Interviewer: The target is a UPF0033 domain-containing protein from Alphaproteobacteria: MSEETLDCIGLLCPLPVLRARKRLLALPAGTILAVQASDPMAAIDLPHFCAEAGHDFLGELQGAGFTTYRIRRNAT

The starting nanobody, numbered sequentially along its chain, is: QVQLVESGGGSAQPGGSLRLSCAVSGSTSNIYYMGWFRQAPGKQRELVARILRVYNSENYADSVKGRFTISRDNGWNTVYLQSNSLKPEDSAVYYCNVFDLSSDGYSYDSYWGQGTQVTVSS

In silico complex, binder last:
Amino acid sequence: MSEETLDCIGLLCPLPVLRARKRLLALPAGTILAVQASDPMAAIDLPHFCAEAGHDFLGELQGAGFTTYRIRRNAT
Amino acid sequence: QVQLVESGGGSAQPGGSLRLSCAVSGSTSNIYYMGWFRQAPGKQRELVARILRVYNSENYADSVKGRFTISRDNGWNTVYLQSNSLKPEDSAVYYCNVFDLSSDGYSYDSYWGQGTQVTVSS
């Protein structure tokens, strides 16, 4: 199992979703992508993206000035 | 081509109000948000307020919460910023912004107006 980090600190939504979508397409199924974002709308935008794309939204962890959102790439 | 034209800027006294308008013309694909940014001299352009179409929700900078209200018409052809309880630190050029996702959903265009000056006397 692998986990990769995507730095989206300072980017306004939907940019974190667009970046995450592109990165997830290039990763093997089951890979965890940790998206770091500072736009508070990412707390809504990233789970919404996961529901639409069929990825697992694993949760969020608050950091210093940003939040980390963990997403597991689906099988498809 | 999408064009944005701001109006409604001007001078105000502290505690006063201004209503900014932005007329959007041209063909958009899939608007993600419409909003207002501002830039004071020597500072970076900062988000003031936006309406996210997908969520039909509003997002404000902390510095303007409770004082500014963003709204739009039903057709997404005009976005407004009602700026109440104005302070000298609100003085800036205000820019209208439309963030438009491409029809394929993988790219975007961000459109900006020319800006309208808001000056709040000290």

Designer: Nothing here has been made or tested; all structures and binding effects are predictions.

Interviewer: What does F99Y do in the binder's CDR3?

Designer: Predicted affinity falls sharply. F99 rests against the target's P14 and L15, whereas the tyrosine mutant has no reliable binding pose. An added hydroxyl may be hard to accommodate against these nonpolar residues.

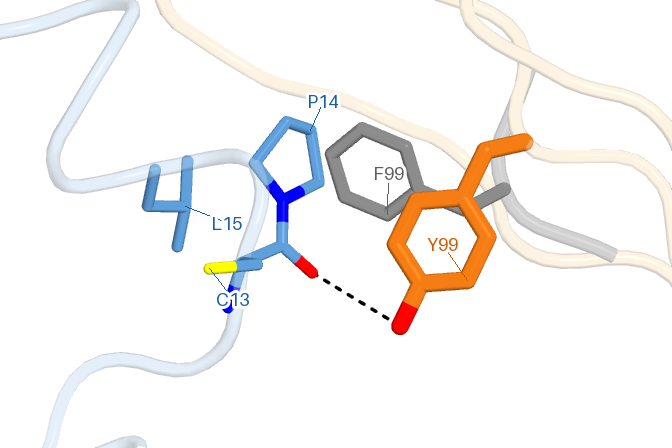
F99Y near target C13, P14 and L15, with the old side chain gray, the new one orange and target residues blue. Here and below, any dashes link polar atoms that lie close in one sampled model; the text goes by what most predictions agree on, which may be fewer bonds.

Interviewer: And Y106E, in the same loop?

Designer: Predicted affinity holds about steady. Packing against the target's R21 gives way to a salt bridge with it, apparently an even trade. The starting design stays.

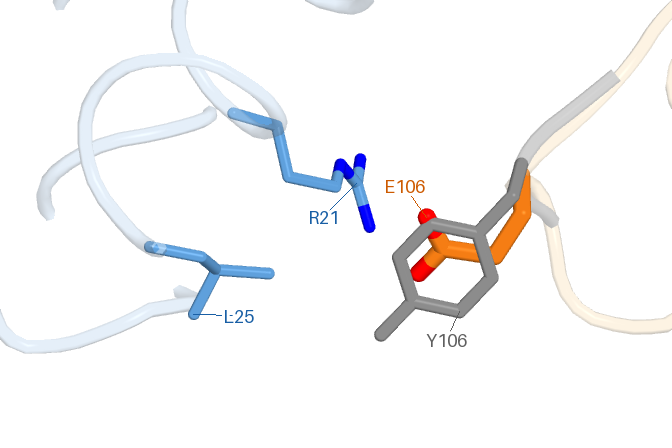
Y106E near target R21 and L25.

Interviewer: What about Y32F in CDR1?

Designer: Predicted affinity rises, making this the best design so far. The ring still lies against the target's C13, P14 and D45, but loses its hydrogen bond to D45. That bond may not have repaid the cost of taking the hydroxyl out of water.

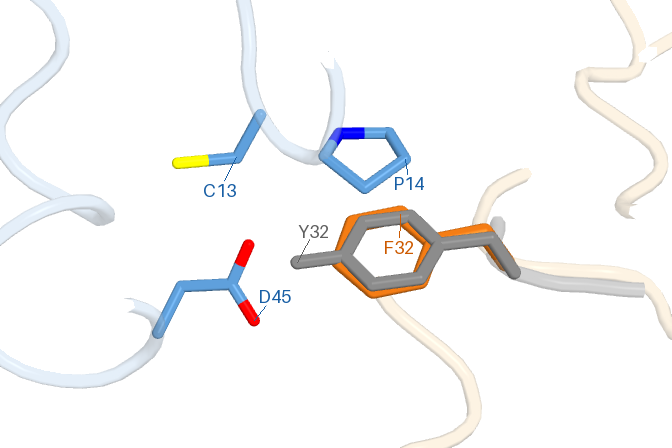
Y32F near target C13, P14 and D45.

Interviewer: With F32 in place, how does L52F in CDR2 fare?

Designer: It raises predicted affinity and is carried forward. Both side chains contact the target's M41, and a broad aromatic face plausibly suits methionine better. The gain comes even though binder R50 loses its hydrogen bond to the backbone of target C13.

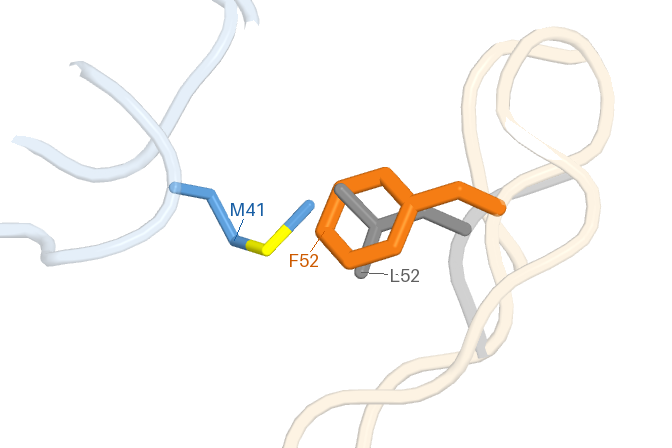
L52F near target M41.

Interviewer: What happens with F32N and Y106P together?

Designer: There is a steep fall in predicted affinity, and no dependable pose. The mutant gives up the ring on target C13, P14 and D45, and the ring on target R21 and L25. Proline also constrains the backbone of CDR3. Either mutation could be responsible.

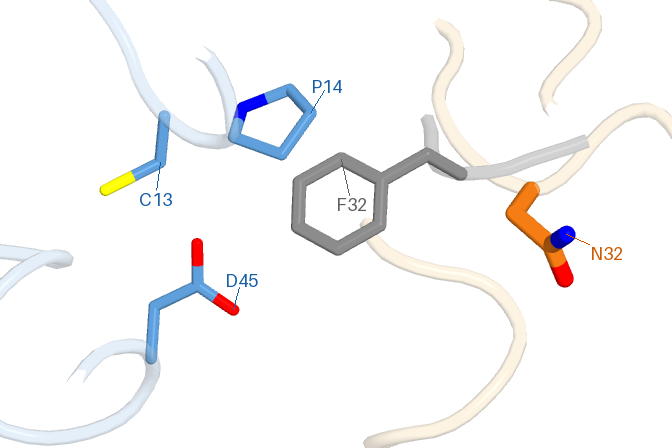
F32N, overlaid on the earlier pose, near target C13, P14 and D45.

Interviewer: And Y55F in CDR2?

Designer: Predicted affinity falls. Phenylalanine keeps the contacts with target I44, D45 and H48 but cannot hydrogen bond to D45. Unlike the hydroxyl at binder position 32, this one seems worth having, so Y55 stays.

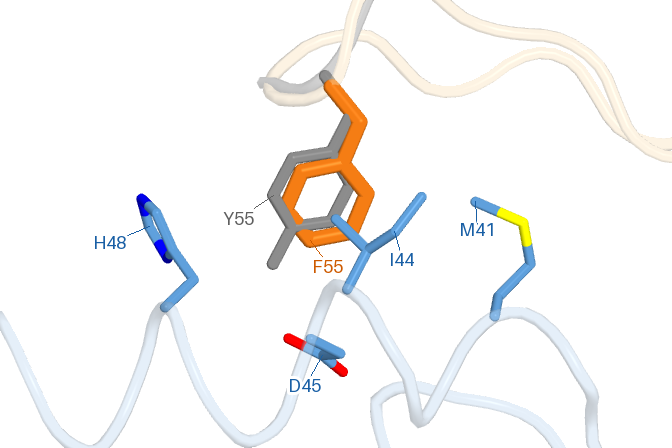
Y55F near target M41, I44, D45 and H48.

Interviewer: How about Y55I with L101I in CDR3?

Designer: Predicted affinity falls a long way, and the binder has no convincing placement. Isoleucine at 55 offers neither the ring nor the hydroxyl that bonded to target D45. At 101, it changes the branching of a side chain that met target L18. Their effects cannot be separated.

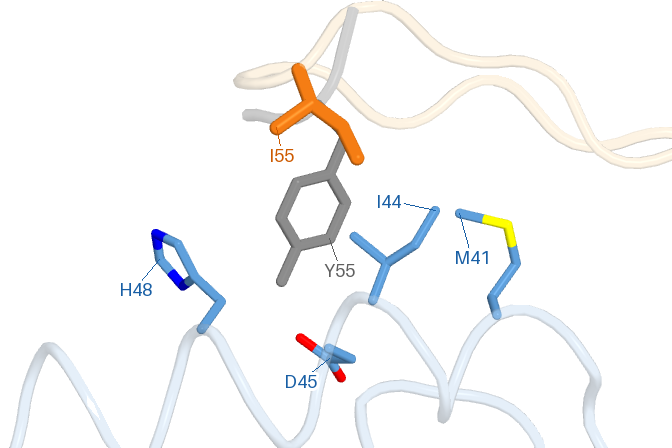
Y55I, overlaid on the earlier pose, near target M41, I44, D45 and H48.

Interviewer: What comes of V54L and S57A, both in CDR2?

Designer: Predicted affinity rises, and this becomes the best design so far. V54 only grazed the target's H48, while the longer leucine settles against it. Position 57 brushes target M41 with either residue. Meanwhile binder F32 loses contact with target D45, and binder L101 with target L18. The leucine's reach could explain the gain, but neither mutation is assessed alone.

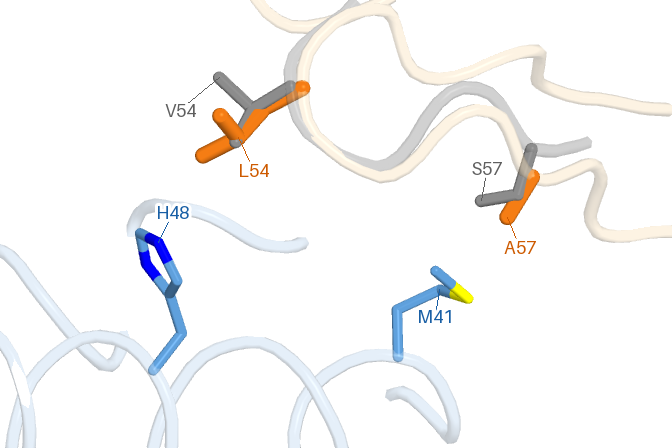
V54L and S57A near target M41 and H48.

Interviewer: And R50N in that loop?

Designer: Predicted affinity falls drastically. R50 forms a salt bridge with the target's D39, which short, neutral asparagine cannot reproduce. No trustworthy pose emerges, suggesting that the charge pair helps anchor the binder.

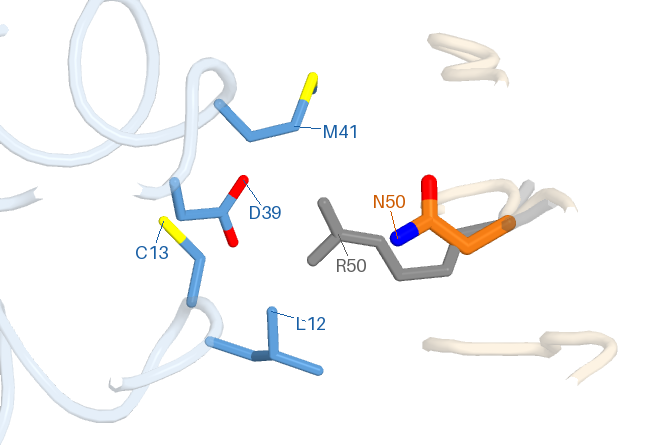
R50N, overlaid on the earlier pose, near target L12, C13, D39 and M41.

Interviewer: What does F52Y do alongside Y106L?

Designer: The pair causes a large fall in predicted affinity. Y52 still contacts target M41, while L106 scarcely reaches target R21, which the tyrosine lay against. An awkward hydroxyl at 52 or the weaker contact at 106 might contribute, but the contacts don't clearly explain so large a loss.

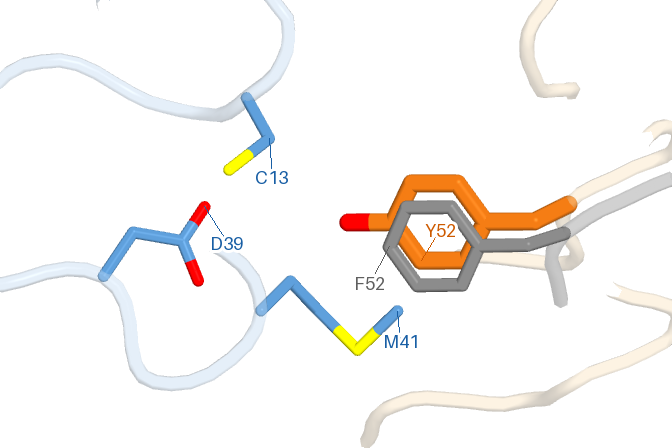
F52Y near target C13, D39 and M41.

Interviewer: How does Y55W compare?

Designer: Predicted affinity falls. Tryptophan keeps target I44 and D45 and reaches M41, but gives up H48 and the hydrogen bond to D45. As with phenylalanine, a ring without that bond appears insufficient.

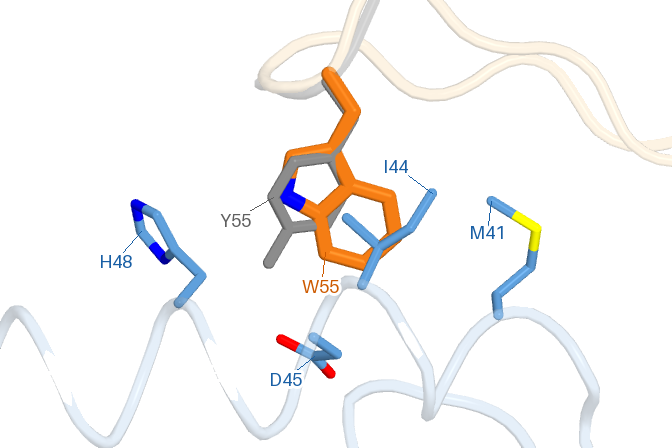
Y55W near target M41, I44, D45 and H48.

Interviewer: And Y33I in CDR1, combined with R50T?

Designer: Predicted affinity falls heavily, with no reliable pose. Y33 only skimmed target L12 and C13, whereas R50 held the salt bridge to target D39. Losing that bridge would fit the R50N result, though Y33I may contribute too.

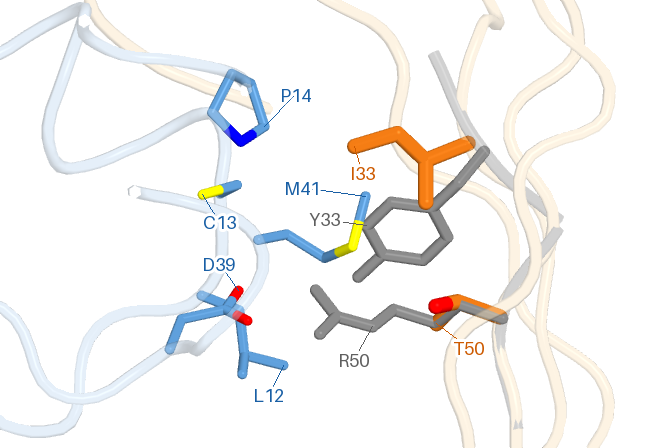
Y33I and R50T, overlaid on the earlier pose, near target L12, C13, P14, D39 and M41.

Interviewer: What about F32I?

Designer: This mutant's predicted affinity falls sharply. F32 sits against target C13 and P14, but with isoleucine the binder's placement becomes uncertain. Both residues are hydrophobic, so the flat ring, a good partner for proline, probably matters.

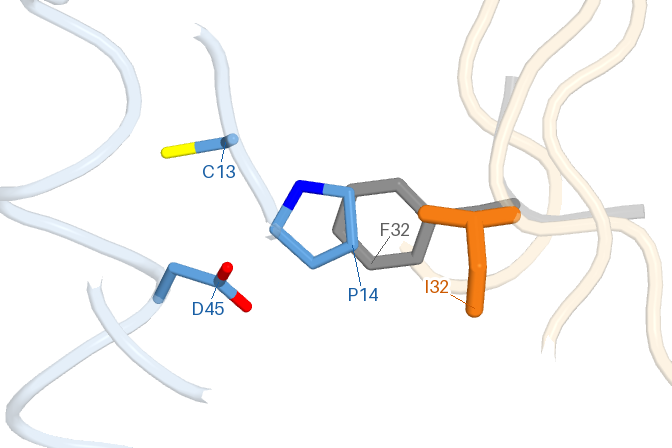
F32I near target C13, P14 and D45.

Interviewer: What happens with G105Y and S110E in CDR3?

Designer: Predicted affinity rises, and both are carried forward. Glycine hardly reached target L18. Tyrosine nestles among the target's helical residues V17, L18, D45, H48 and F49, and hydrogen bonds to D45. Position 110 has no consistent target contact before or after. Filling that space is the likely reason, though the mutations are not separated.

Elsewhere, binder F32 regains target D45, framework L47 meets target L12, and binder L101 meets target P14, while binder Y108 leaves target L15.

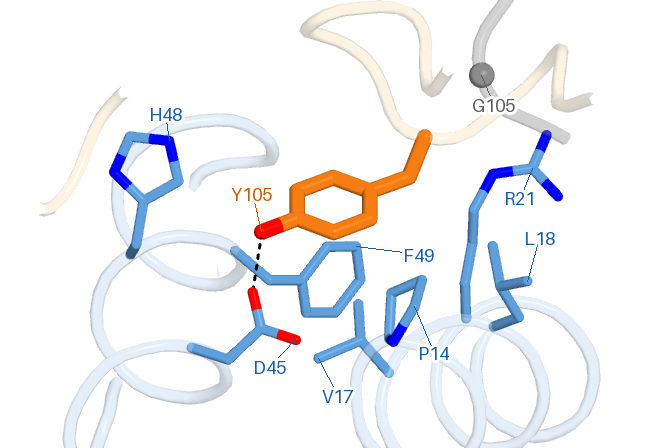
G105Y near target P14, V17, L18, R21, D45, H48 and F49.

Interviewer: And F32V with Y106E?

Designer: A large fall in predicted affinity follows. Valine makes no lasting contact where F32 met target C13, P14 and D45. Binder Y33 takes up C13 and P14 and hydrogen bonds to D45, while binder Y55 loses both its packing and its bond there. E106 still touches target R21, but without tyrosine's hydrogen bond. Y106E was neutral in the starting design, which points toward F32V without proving it.

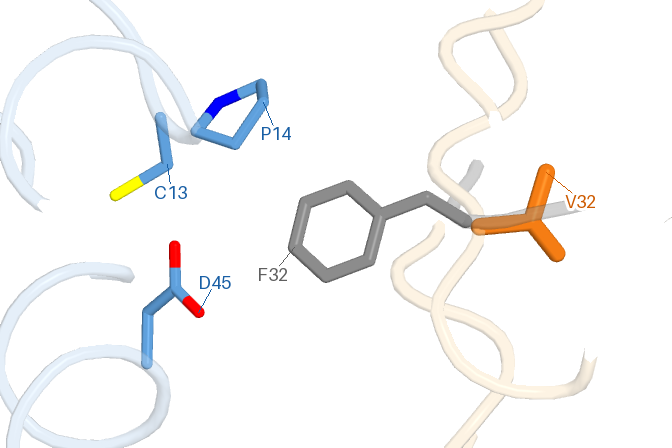
F32V near target C13, P14 and D45.

Interviewer: What does F32K do alone?

Designer: It sends predicted affinity sharply down. Lysine could in principle pair with target D45, yet it holds none of the ring's contacts. Binder Y33 again takes over C13, P14 and D45, binder Y55 lets go of D45, and binder L47 loses target L12. The ring at 32 seems to keep the surrounding interface in order.

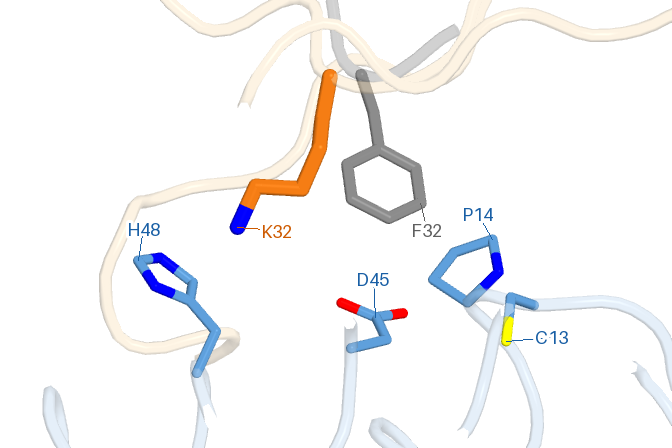
F32K near target C13, P14, D45 and H48.

Interviewer: And Y108L in CDR3?

Designer: Predicted affinity falls, so Y108 stays. Tyrosine leans against the target's L18, which leucine only just reaches. The smaller side chain probably covers too little of that hydrophobic surface.

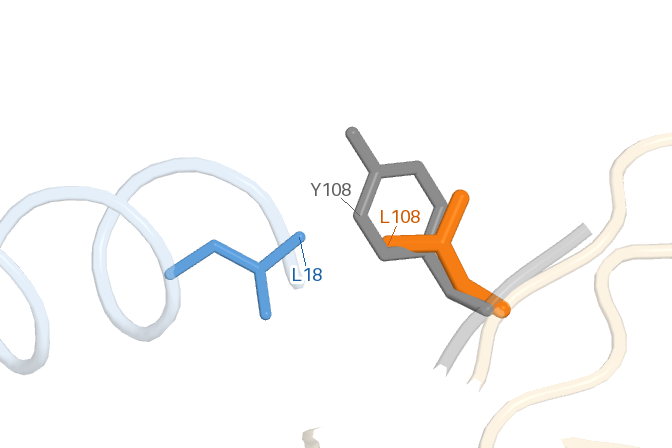
Y108L near target L18.

Interviewer: Which design comes out best overall?

Designer: The one carrying Y32F, L52F, V54L, S57A, G105Y and S110E. Its modelled interface is confident, and its predicted affinity is far above the starting design's: QVQLVESGGGSAQPGGSLRLSCAVSGSTSNIFYMGWFRQAPGKQRELVARIFRLYNAENYADSVKGRFTISRDNGWNTVYLQSNSLKPEDSAVYYCNVFDLSSDYYSYDEYWGQGTQVTVSS

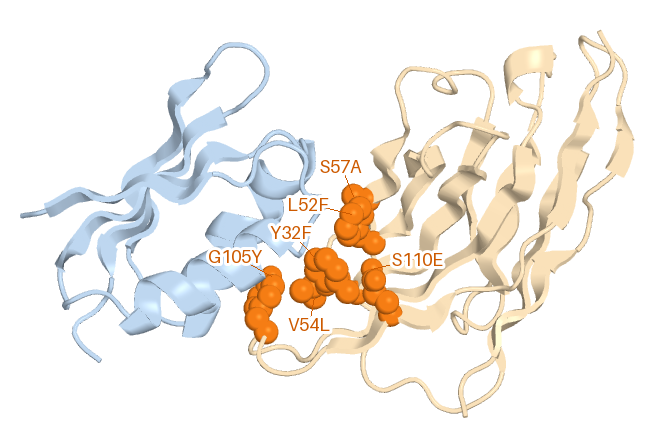
The final complex, with the target pale blue, the binder pale orange and side chains that differ from the start as orange spheres.

Interviewer: So what does this target want from a binder?

Designer: The predictions favor hydrophobic cover for the target's L12, C13 and P14 loop, with phenylalanine at binder positions 32 and 99, supported by F37, L47 and L101. They favor arginine at 50 to pair with target D39, and phenylalanine at 52 against target M41.

Along the target's helices, they favor tyrosines at binder positions 55 and 105, each combining ring packing with a hydrogen bond to target D45, although the evidence for 105 comes from a paired mutation. The same caution applies to leucine at 54 against target H48. Binder Y108 covers target L18, and Y106 meets target R21, where glutamate did about as well in the starting design.

The predictions argue against losing the ring at 32, adding a hydroxyl at 32 or 99, removing the charge at 50, replacing tyrosine at 55, or shrinking 108 to leucine.